# Shaping a nanobody against Aliiruegeria PqqD

An aspartate in a short loop between a strand and a helix marks this site on PqqD (coenzyme PQQ synthesis protein D) from Aliiruegeria. On one side of it lies a strand edge, and on the other are nonpolar helix residues bordered by more acids. The binder is a 125-residue nanobody, numbered sequentially along its chain. All structures and outcomes here are computed, and none has been measured at the bench.

Target sequence: MNATYATTDGVLESKLGDETVLLDMESGQYFGLDPVGSFVWHGLKDGKAPAEIIARLSEEFTDVPDSARADVVTFLRELAEKKLISPNA

Starting nanobody: QVQLQESGGGLVQAGGSLRLSCAASGRTDRIIAMGWFRQAPGKEREFVATIYLYISRTYYTDSVKGRFTISRDNAKNTVYLQMNSLKPDDTAVYYCAARFSFIYDIQRPEDYYYWGQGTQVTVSS

Folding the sequences together gives this model.
Amino acid sequence: MNATYATTDGVLESKLGDETVLLDMESGQYFGLDPVGSFVWHGLKDGKAPAEIIARLSEEFTDVPDSARADVVTFLRELAEKKLISPNA
Amino acid sequence: QVQLQESGGGLVQAGGSLRLSCAASGRTDRIIAMGWFRQAPGKEREFVATIYLYISRTYYTDSVKGRFTISRDNAKNTVYLQMNSLKPDDTAVYYCAARFSFIYDIQRPEDYYYWGQGTQVTVSS
Repeated sequence: MNATYATTDGVLESKLGDETVLLDMESGQYFGLDPVGSFVWHGLKDGKAPAEIIARLSEEFTDVPDSARADVVTFLRELAEKKLISPNA
Repeated sequence: QVQLQESGGGLVQAGGSLRLSCAASGRTDRIIAMGWFRQAPGKEREFVATIYLYISRTYYTDSVKGRFTISRDNAKNTVYLQMNSLKPDDTAVYYCAARFSFIYDIQRPEDYYYWGQGTQVTVSS
């Protein structure tokens, strides 16, 4: 949770309201990130560790559930499996 | 495993109202968002409205803004779609959908949702 991540080069992003659209130029796949996913993604781009991003969820959103840490961990795993992020070391 | 049960569909005259319900059962503790899609005959399934359970926010497709309202009852794991000022173009099968992830494939959104069976809404002129 203290490690940081880099977003993968060649992934283009644009905003659609509170959501983010990602285009992986190598695969041609389009992904949607909902508002929470978008917040986490941009926290990673700003160089924040996951623990800091999770701590800020309640400042940004209402009704954040007790499962938030587990949900973010699952999301990070999904992003890494899709090669959208990698750990910085 | 989540199960979604829609109710409230039916036949209504143009200008009328209906309220759809969707009850979620099974593994409901990790649902990130619930919403409604619809499919008219000969058309692809289209997004109507969503409510993000994580953040209590709602989103609507443009053609229903100001006429439809999505809401939730957390105690009953139920979301509702209040449909007012109905038009014949609103005729479709309405599907409840639930998503457990913050990420989805825009080109294949059906792969990222669990779906209900659908309820028919018919708006006569």

The aspartate is target Asp34. At the start, the binder's CDR3 loop runs past it along the strand, while CDR2 reaches from target Asp18 to the region around target Phe61. Each step modifies the baseline, the best design so far.

## Step 1: p.Ile55Asn, p.Phe102Tyr

With p.Ile55Asn in CDR2 and p.Phe102Tyr in CDR3, predicted binding is reduced. Asn55 keeps target Phe61 but loses Pro35. Tyr102 retains the phenylalanine's contacts, including target Val36, Gly37 and Phe75, and adds Val72. Both changes put polar groups against nonpolar surface, a possible cost that cannot be assigned to either alone. The baseline stays.

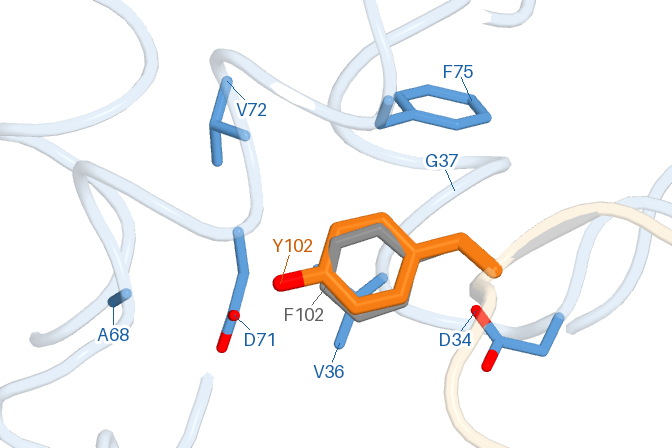
The p.Phe102Tyr change near target Val36, Val72 and Phe75, with the old side chain gray, the new one orange and target residues blue. These views use one predicted model apiece and draw its polar contacts as dashes; the text follows the consensus of the predictions, so the two can differ.

## Step 2: p.Arg99Trp

The CDR3 change p.Arg99Trp reduces predicted binding. Arginine forms a salt bridge with target Asp34, whereas the neutral tryptophan finds no lasting partner. Binder Tyr59 also loses its hydrogen bond to target Asp18. The charge pairing appears to matter, and Arg99 is kept.

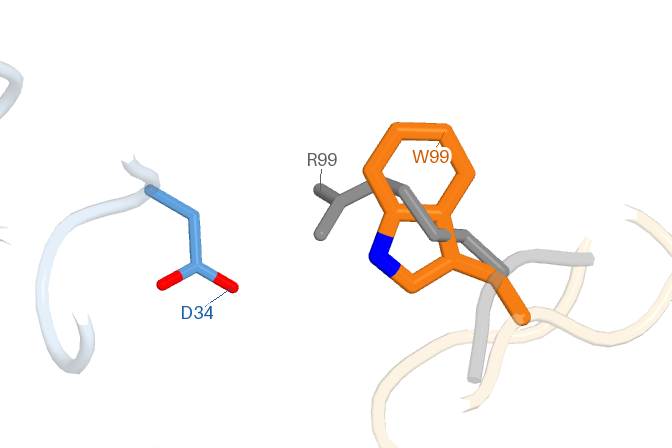
The p.Arg99Trp change beside target Asp34.

## Step 3: p.Ile55Ala

After p.Ile55Ala, predicted binding is essentially unchanged. Alanine still touches target Phe61 but not Pro35, while neighboring binder Tyr54 gains a backbone hydrogen bond with target Asp63 and packs against Val64. These gains may offset the smaller side chain. The baseline keeps isoleucine.

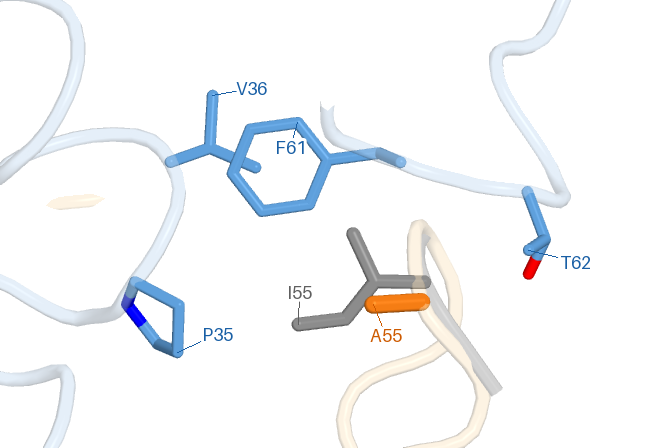
The p.Ile55Ala change near target Pro35 and Phe61.

## Step 4: p.Arg99Ser, p.Gln107Thr

Combining p.Arg99Ser and p.Gln107Thr in CDR3 greatly reduces predicted binding. In the baseline, these positions pair with target Asp34 and rest on target Tyr30, respectively. The variant cannot be placed reliably, so its contacts are unknown. Removing the arginine's charge is a plausible contributor, and both changes are dropped.

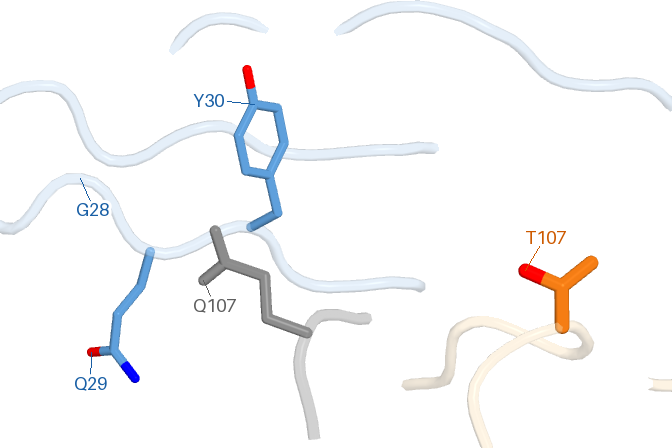
The p.Gln107Thr change near target Gln29 and Tyr30, with the variant laid onto the baseline's pose.

## Step 5: p.Tyr59Lys, p.Ser101Val

For p.Tyr59Lys in CDR2 with p.Ser101Val in CDR3, predicted binding holds level. Position 59 trades a hydrogen bond to target Asp18 for a salt bridge with Glu19. Position 101 packs against target Glu78 instead of hydrogen bonding to it. The exchanges may balance out, and neither is retained.

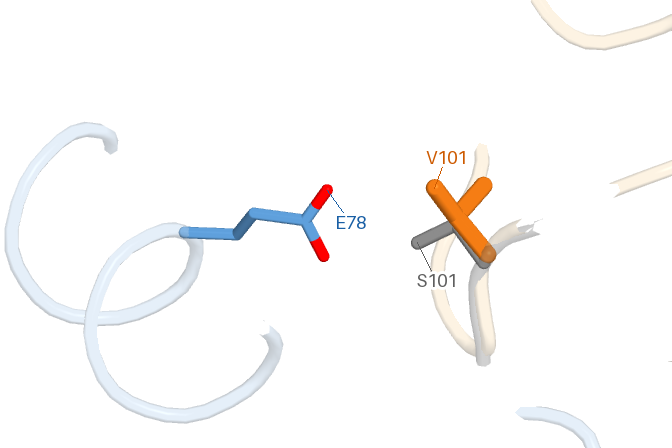
The p.Ser101Val change beside target Glu78.

## Step 6: p.Ile55Tyr, p.Phe102Lys

With p.Ile55Tyr and p.Phe102Lys, predicted binding is sharply reduced. Tyr55 leaves target Pro35 and spreads over Val36, Phe61, Val64 and Pro65. Lys102 keeps the backbone hydrogen bond to target Asp34 but loses Gly37 and Asp71, and binder Arg99 switches from target Asp34 to Glu19. A charge beside target Val36 and Phe75 is probably unfavorable, though the tyrosine may share responsibility. The baseline stands.

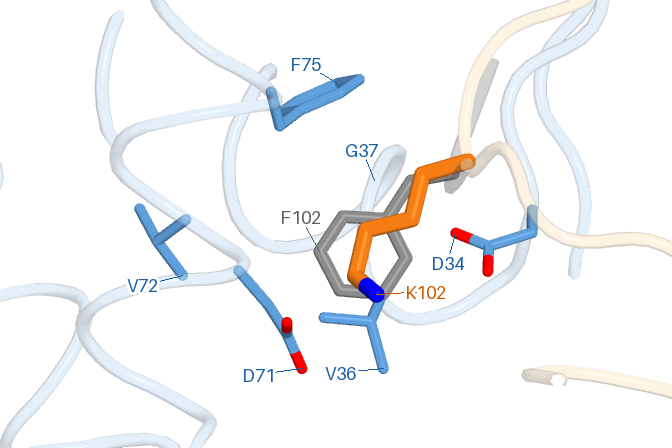
The p.Phe102Lys change near target Asp34, Val36 and Phe75.

## Step 7: p.Arg99Tyr, p.Ser101Asp

The pair p.Arg99Tyr and p.Ser101Asp brings a large reduction in predicted binding. Tyr99 only grazes target Asp34, and Asp101 puts a negative charge beside target Glu78, where serine made a hydrogen bond. Lost attraction and added repulsion likely outweigh new contacts elsewhere, including a salt bridge from binder Arg72 to target Asp63. The pair is discarded.

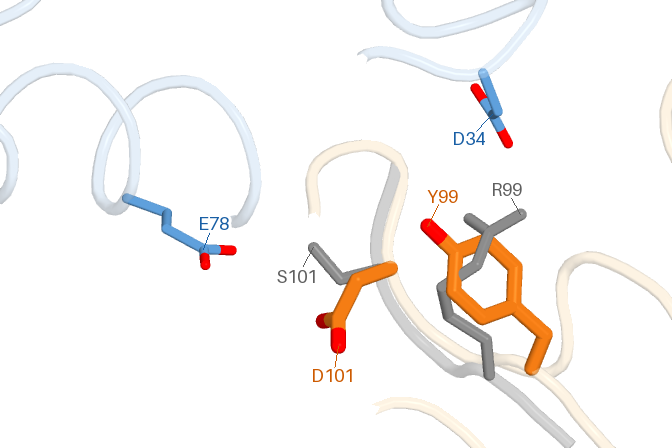
The p.Arg99Tyr and p.Ser101Asp changes with target Asp34 and Glu78.

## Step 8: p.Arg57His

Making p.Arg57His in CDR2 leaves predicted binding about the same. The salt bridge to target Asp18 fades to a glancing contact, while binder Arg30 gains hydrogen bonds to target Thr74 and the Ala70 backbone. This bridge seems easier to spare than the one at target Asp34. The baseline is unaltered.

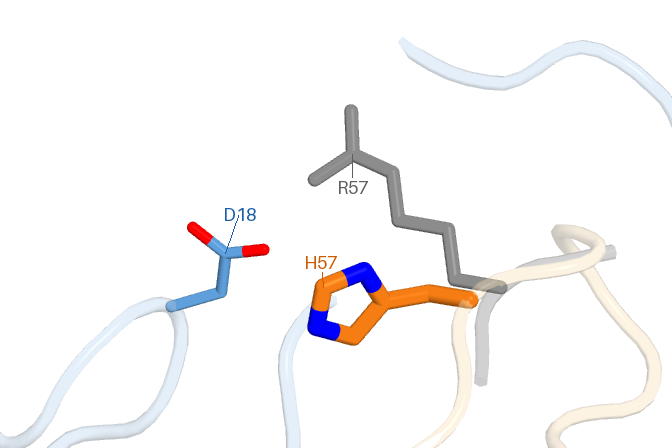
The p.Arg57His change beside target Asp18.

## Step 9: p.Tyr52Arg, p.Leu53Ile

With p.Tyr52Arg and p.Leu53Ile in CDR2, predicted binding is effectively unchanged. Arg52 turns the hydrogen bond with target Glu19 into a salt bridge but gives up packing on Asp34 and Pro35, perhaps an even trade. Neither residue at position 53 engages the target steadily. Neither change is kept.

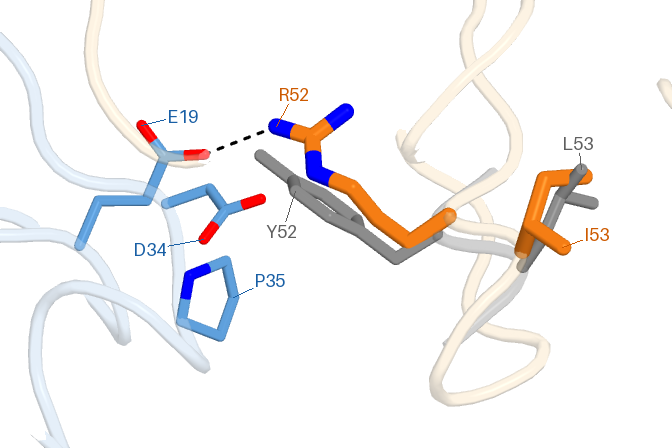
The p.Tyr52Arg and p.Leu53Ile changes near target Glu19, Asp34 and Pro35.

## Step 10: p.Tyr52Asn, p.Arg57Lys, p.Gln107Arg

Together, p.Tyr52Asn, p.Arg57Lys and p.Gln107Arg improve predicted binding. The compact Asn52 hydrogen bonds to target Asp34, which tyrosine only packed against, and releases Glu19 and Pro35. Lys57 preserves the bridge to target Asp18, and Arg107 still rests on target Tyr30. Binder Arg30 gains contacts with target Ala70 and Thr74, as it did without benefit in step 8. The new hydrogen bond or the extra positive charge may help, but neither is isolated. All three changes enter the baseline.

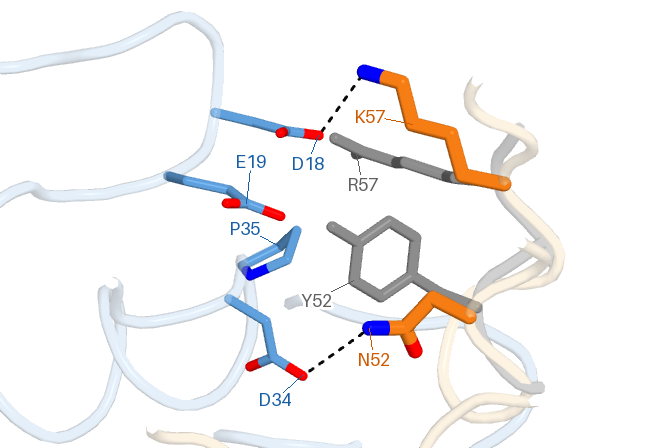
The p.Tyr52Asn and p.Arg57Lys changes with target Asp18, Glu19 and Asp34.

## Step 11: p.Leu53Lys, p.Ser56His, p.Tyr112Trp

Adding p.Leu53Lys and p.Ser56His in CDR2 and p.Tyr112Trp in CDR3 leaves predicted binding much as it was. Lys53 reaches target Pro65, Ser67 and Asp71, forming a salt bridge with the last. His56 keeps the hydrogen bond to target Asp63 and adds packing, while Trp112 touches target Lys82 without tyrosine's hydrogen bond. It is unclear why the richer contacts bring no gain, and the set is not adopted.

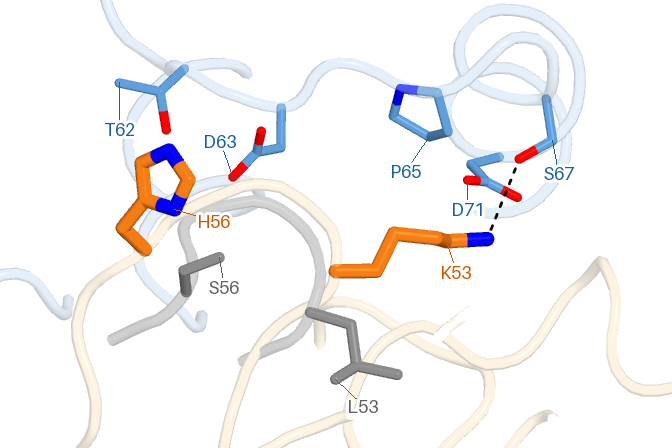
The p.Leu53Lys and p.Ser56His changes near target Asp63, Ser67 and Asp71.

## Step 12: p.Ile32Leu, p.Asn52Gly, p.Arg99Tyr

When p.Ile32Leu in CDR1 joins p.Asn52Gly and p.Arg99Tyr, predicted binding is heavily reduced. No dependable arrangement of the complex emerges. In the baseline, Ile32 lies against target Asp71, while Asn52 and Arg99 both engage target Asp34. Removing that aspartate's side-chain partners is a likely cause, and the baseline stays.

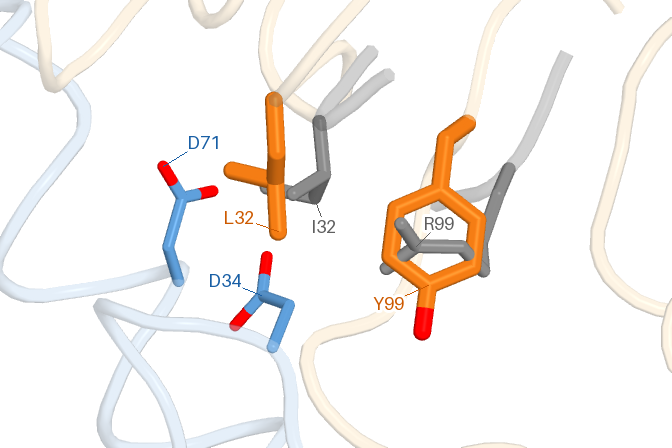
The p.Ile32Leu and p.Arg99Tyr changes with target Asp71 and Asp34.

## Step 13: p.Tyr54Ile

With p.Tyr54Ile alone in CDR2, predicted binding is improved. Isoleucine keeps target Val36 and Pro65 but gives up Val64, Ala68 and the hydrogen bonds to Asp63 and Asp71. Nearby, binder Ile55 shifts from target Pro35 to Val36, binder Tyr59 picks up Pro35, and binder Arg99 packs against target Asp34. The smaller nonpolar side chain may let the loop settle better around the start of the helix. This becomes the baseline.

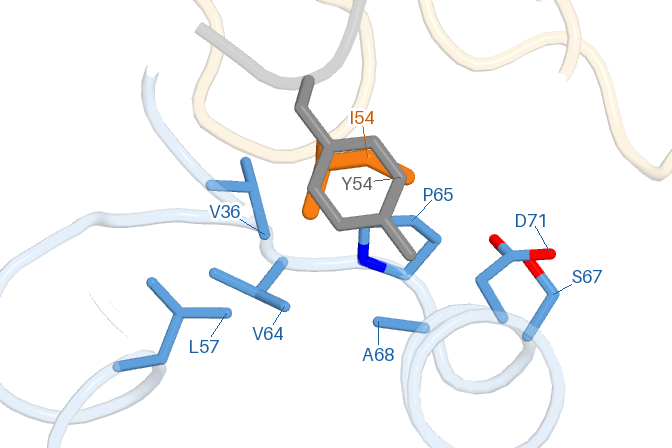
The p.Tyr54Ile change near target Val36, Pro65 and Asp71.

## Step 14: p.Ser101Gly, p.Tyr104Thr, p.Ile106Pro

The CDR3 set p.Ser101Gly, p.Tyr104Thr and p.Ile106Pro reduces predicted binding drastically. The resulting placement is too uncertain to interpret. In the baseline, Ser101 hydrogen bonds to target Glu78, Tyr104 pairs its backbone with target Gly32, and Ile106 covers target Val21 and Tyr30. Proline lacks a backbone NH and glycine adds flexibility, so the set may disrupt pairing along the strand. It is dropped.

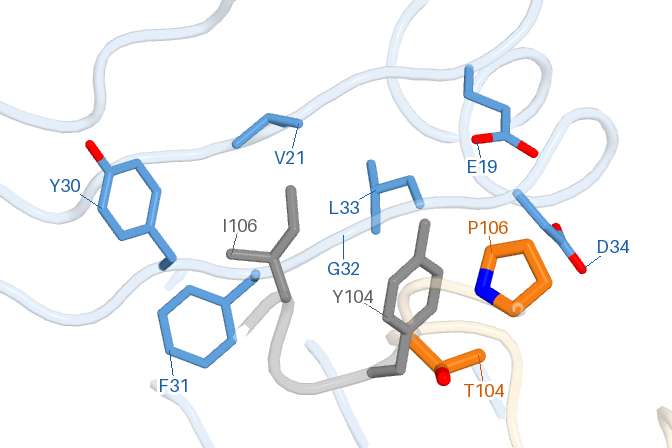
The p.Tyr104Thr and p.Ile106Pro changes near target Glu19, Tyr30 and Gly32.

## Step 15: p.Tyr104Leu

On its own, p.Tyr104Leu greatly reduces predicted binding. The hydrogen bonds to target Glu19 and the Gly32 backbone disappear, and leucine merely brushes that strand. Binder Ile103 also loses target Phe31 and Leu33, and binder Ile106 loses target Val21. A flat ring lying over glycine, with its hydroxyl tethered, seems to hold this whole stretch in place. Tyr104 stays.

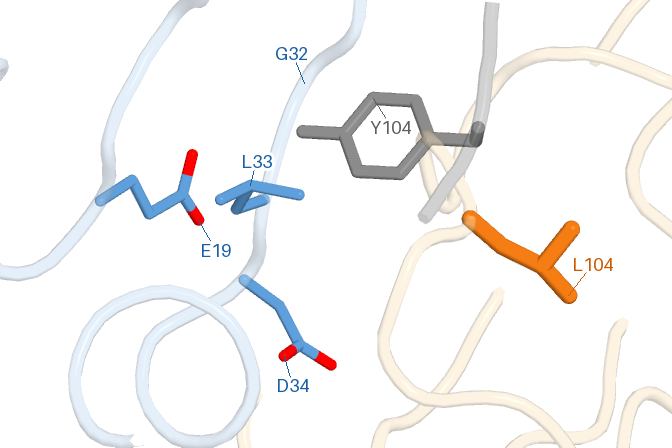
The p.Tyr104Leu change near target Glu19 and Gly32.

## Step 16: p.Ile54Tyr, p.Asp105Tyr

Pairing p.Ile54Tyr with p.Asp105Tyr in CDR3 reduces predicted binding. Tyr54 regains target Ala68 and Asp71, while binder Ile55 loses target Val36 and binder Tyr59 loses target Pro35. Tyr105 packs on target Gln29 and Phe31, whereas aspartate only skimmed Tyr30. Undoing step 13 could account for the decline, leaving the effect of Tyr105 unresolved. The baseline holds.

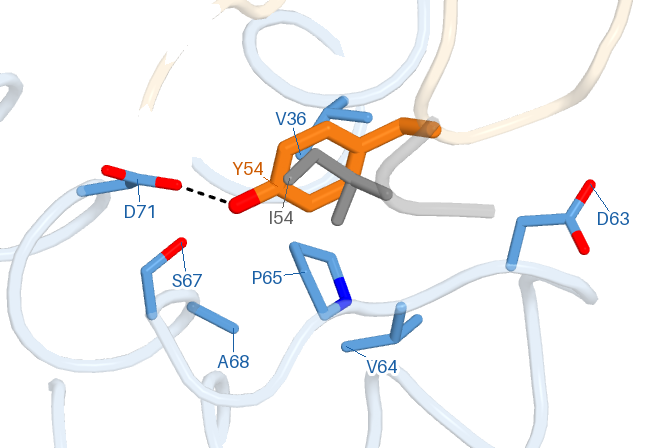
The p.Ile54Tyr change near target Val36, Ala68 and Asp71.

## Step 17: p.Phe102Leu, p.Pro109Ile

With p.Phe102Leu and p.Pro109Ile in CDR3, predicted binding is improved. Leucine keeps the backbone hydrogen bond to target Asp34 and the packing on Val36, Gly37 and Phe75, but leaves Asp71 and Val72. Binder Ile106 gains target Phe31 and Gly32, although binder Ser101 loses its bond to target Glu78. Position 109 has no persistent target contact either way. Leucine may fit more snugly, or removing proline may relax the loop. Both changes join the baseline.

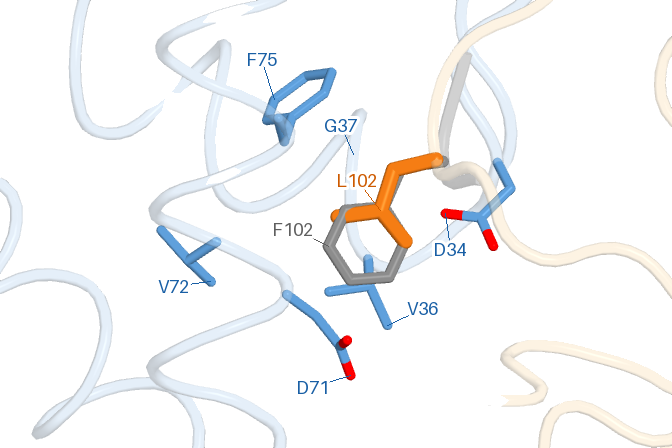
The p.Phe102Leu change near target Val36, Gly37 and Phe75.

## Step 18: p.Ile32Met, p.Ile55Met

After p.Ile32Met and p.Ile55Met, predicted binding is steeply reduced. Met32 still touches target Asp71, and Met55 keeps target Val36 and Phe61 but loses Leu57. Binder Arg30 and Ile54 lose packing on target Ala70 and Asp71, respectively. These modest shifts do not explain so large a drop. Both isoleucines remain.

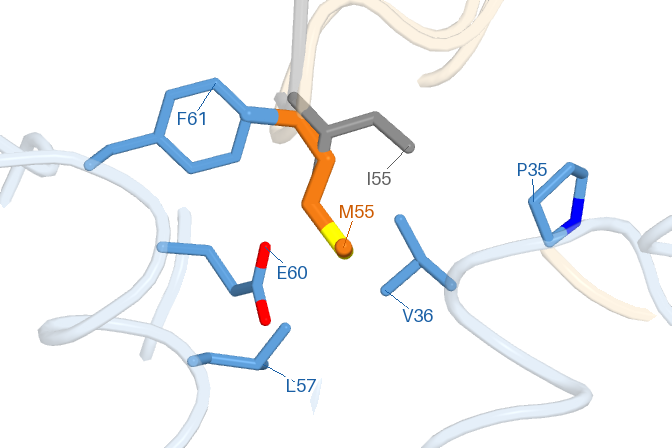
The p.Ile55Met change near target Val36, Leu57 and Phe61.

## The resulting design

The best design comes from step 17 and carries p.Tyr52Asn, p.Tyr54Ile, p.Arg57Lys, p.Phe102Leu, p.Gln107Arg and p.Pro109Ile. Its predicted binding is greatly improved over the start, and its interface is modelled with confidence.

Final nanobody: QVQLQESGGGLVQAGGSLRLSCAASGRTDRIIAMGWFRQAPGKEREFVATINLIISKTYYTDSVKGRFTISRDNAKNTVYLQMNSLKPDDTAVYYCAARFSLIYDIRRIEDYYYWGQGTQVTVSS

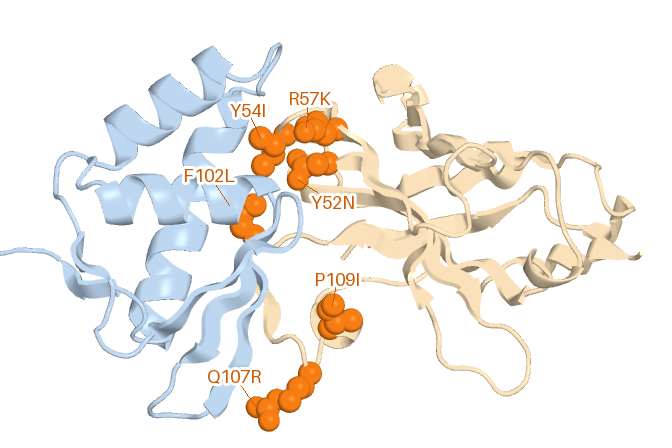
The final complex, with the target pale blue, the binder pale orange and side chains that differ from the start as orange spheres.

## What this target wants

The predictions favor a CDR3 that pairs through its backbone with target Tyr30, Gly32 and Asp34. Binder position 104 is best left as tyrosine, covering target Gly32 and reaching Glu19. Nonpolar side chains flank it, with leucine at 102 against target Val36 and Phe75, and isoleucines at 103 and 106 along the strand.

Target Asp34 is best served by binder Arg99, since every variant lacking it fares worse, with Asn52 as a further partner. In CDR2, isoleucine is favored over tyrosine at 54, and Ile55 covers target Val36, Leu57 and Phe61. Binder Lys57 and Arg30 pair with target Asp18 and Asp71, though the bridge from 57 appears dispensable.

On the evidence of combined changes, the predictions argue against an acid at binder 101, polar or charged groups at 102, proline at 106, and methionines at 32 and 55 together. Extra contacts alone do not reliably raise predicted binding, and a smaller side chain can do better when it lets its neighbors fit.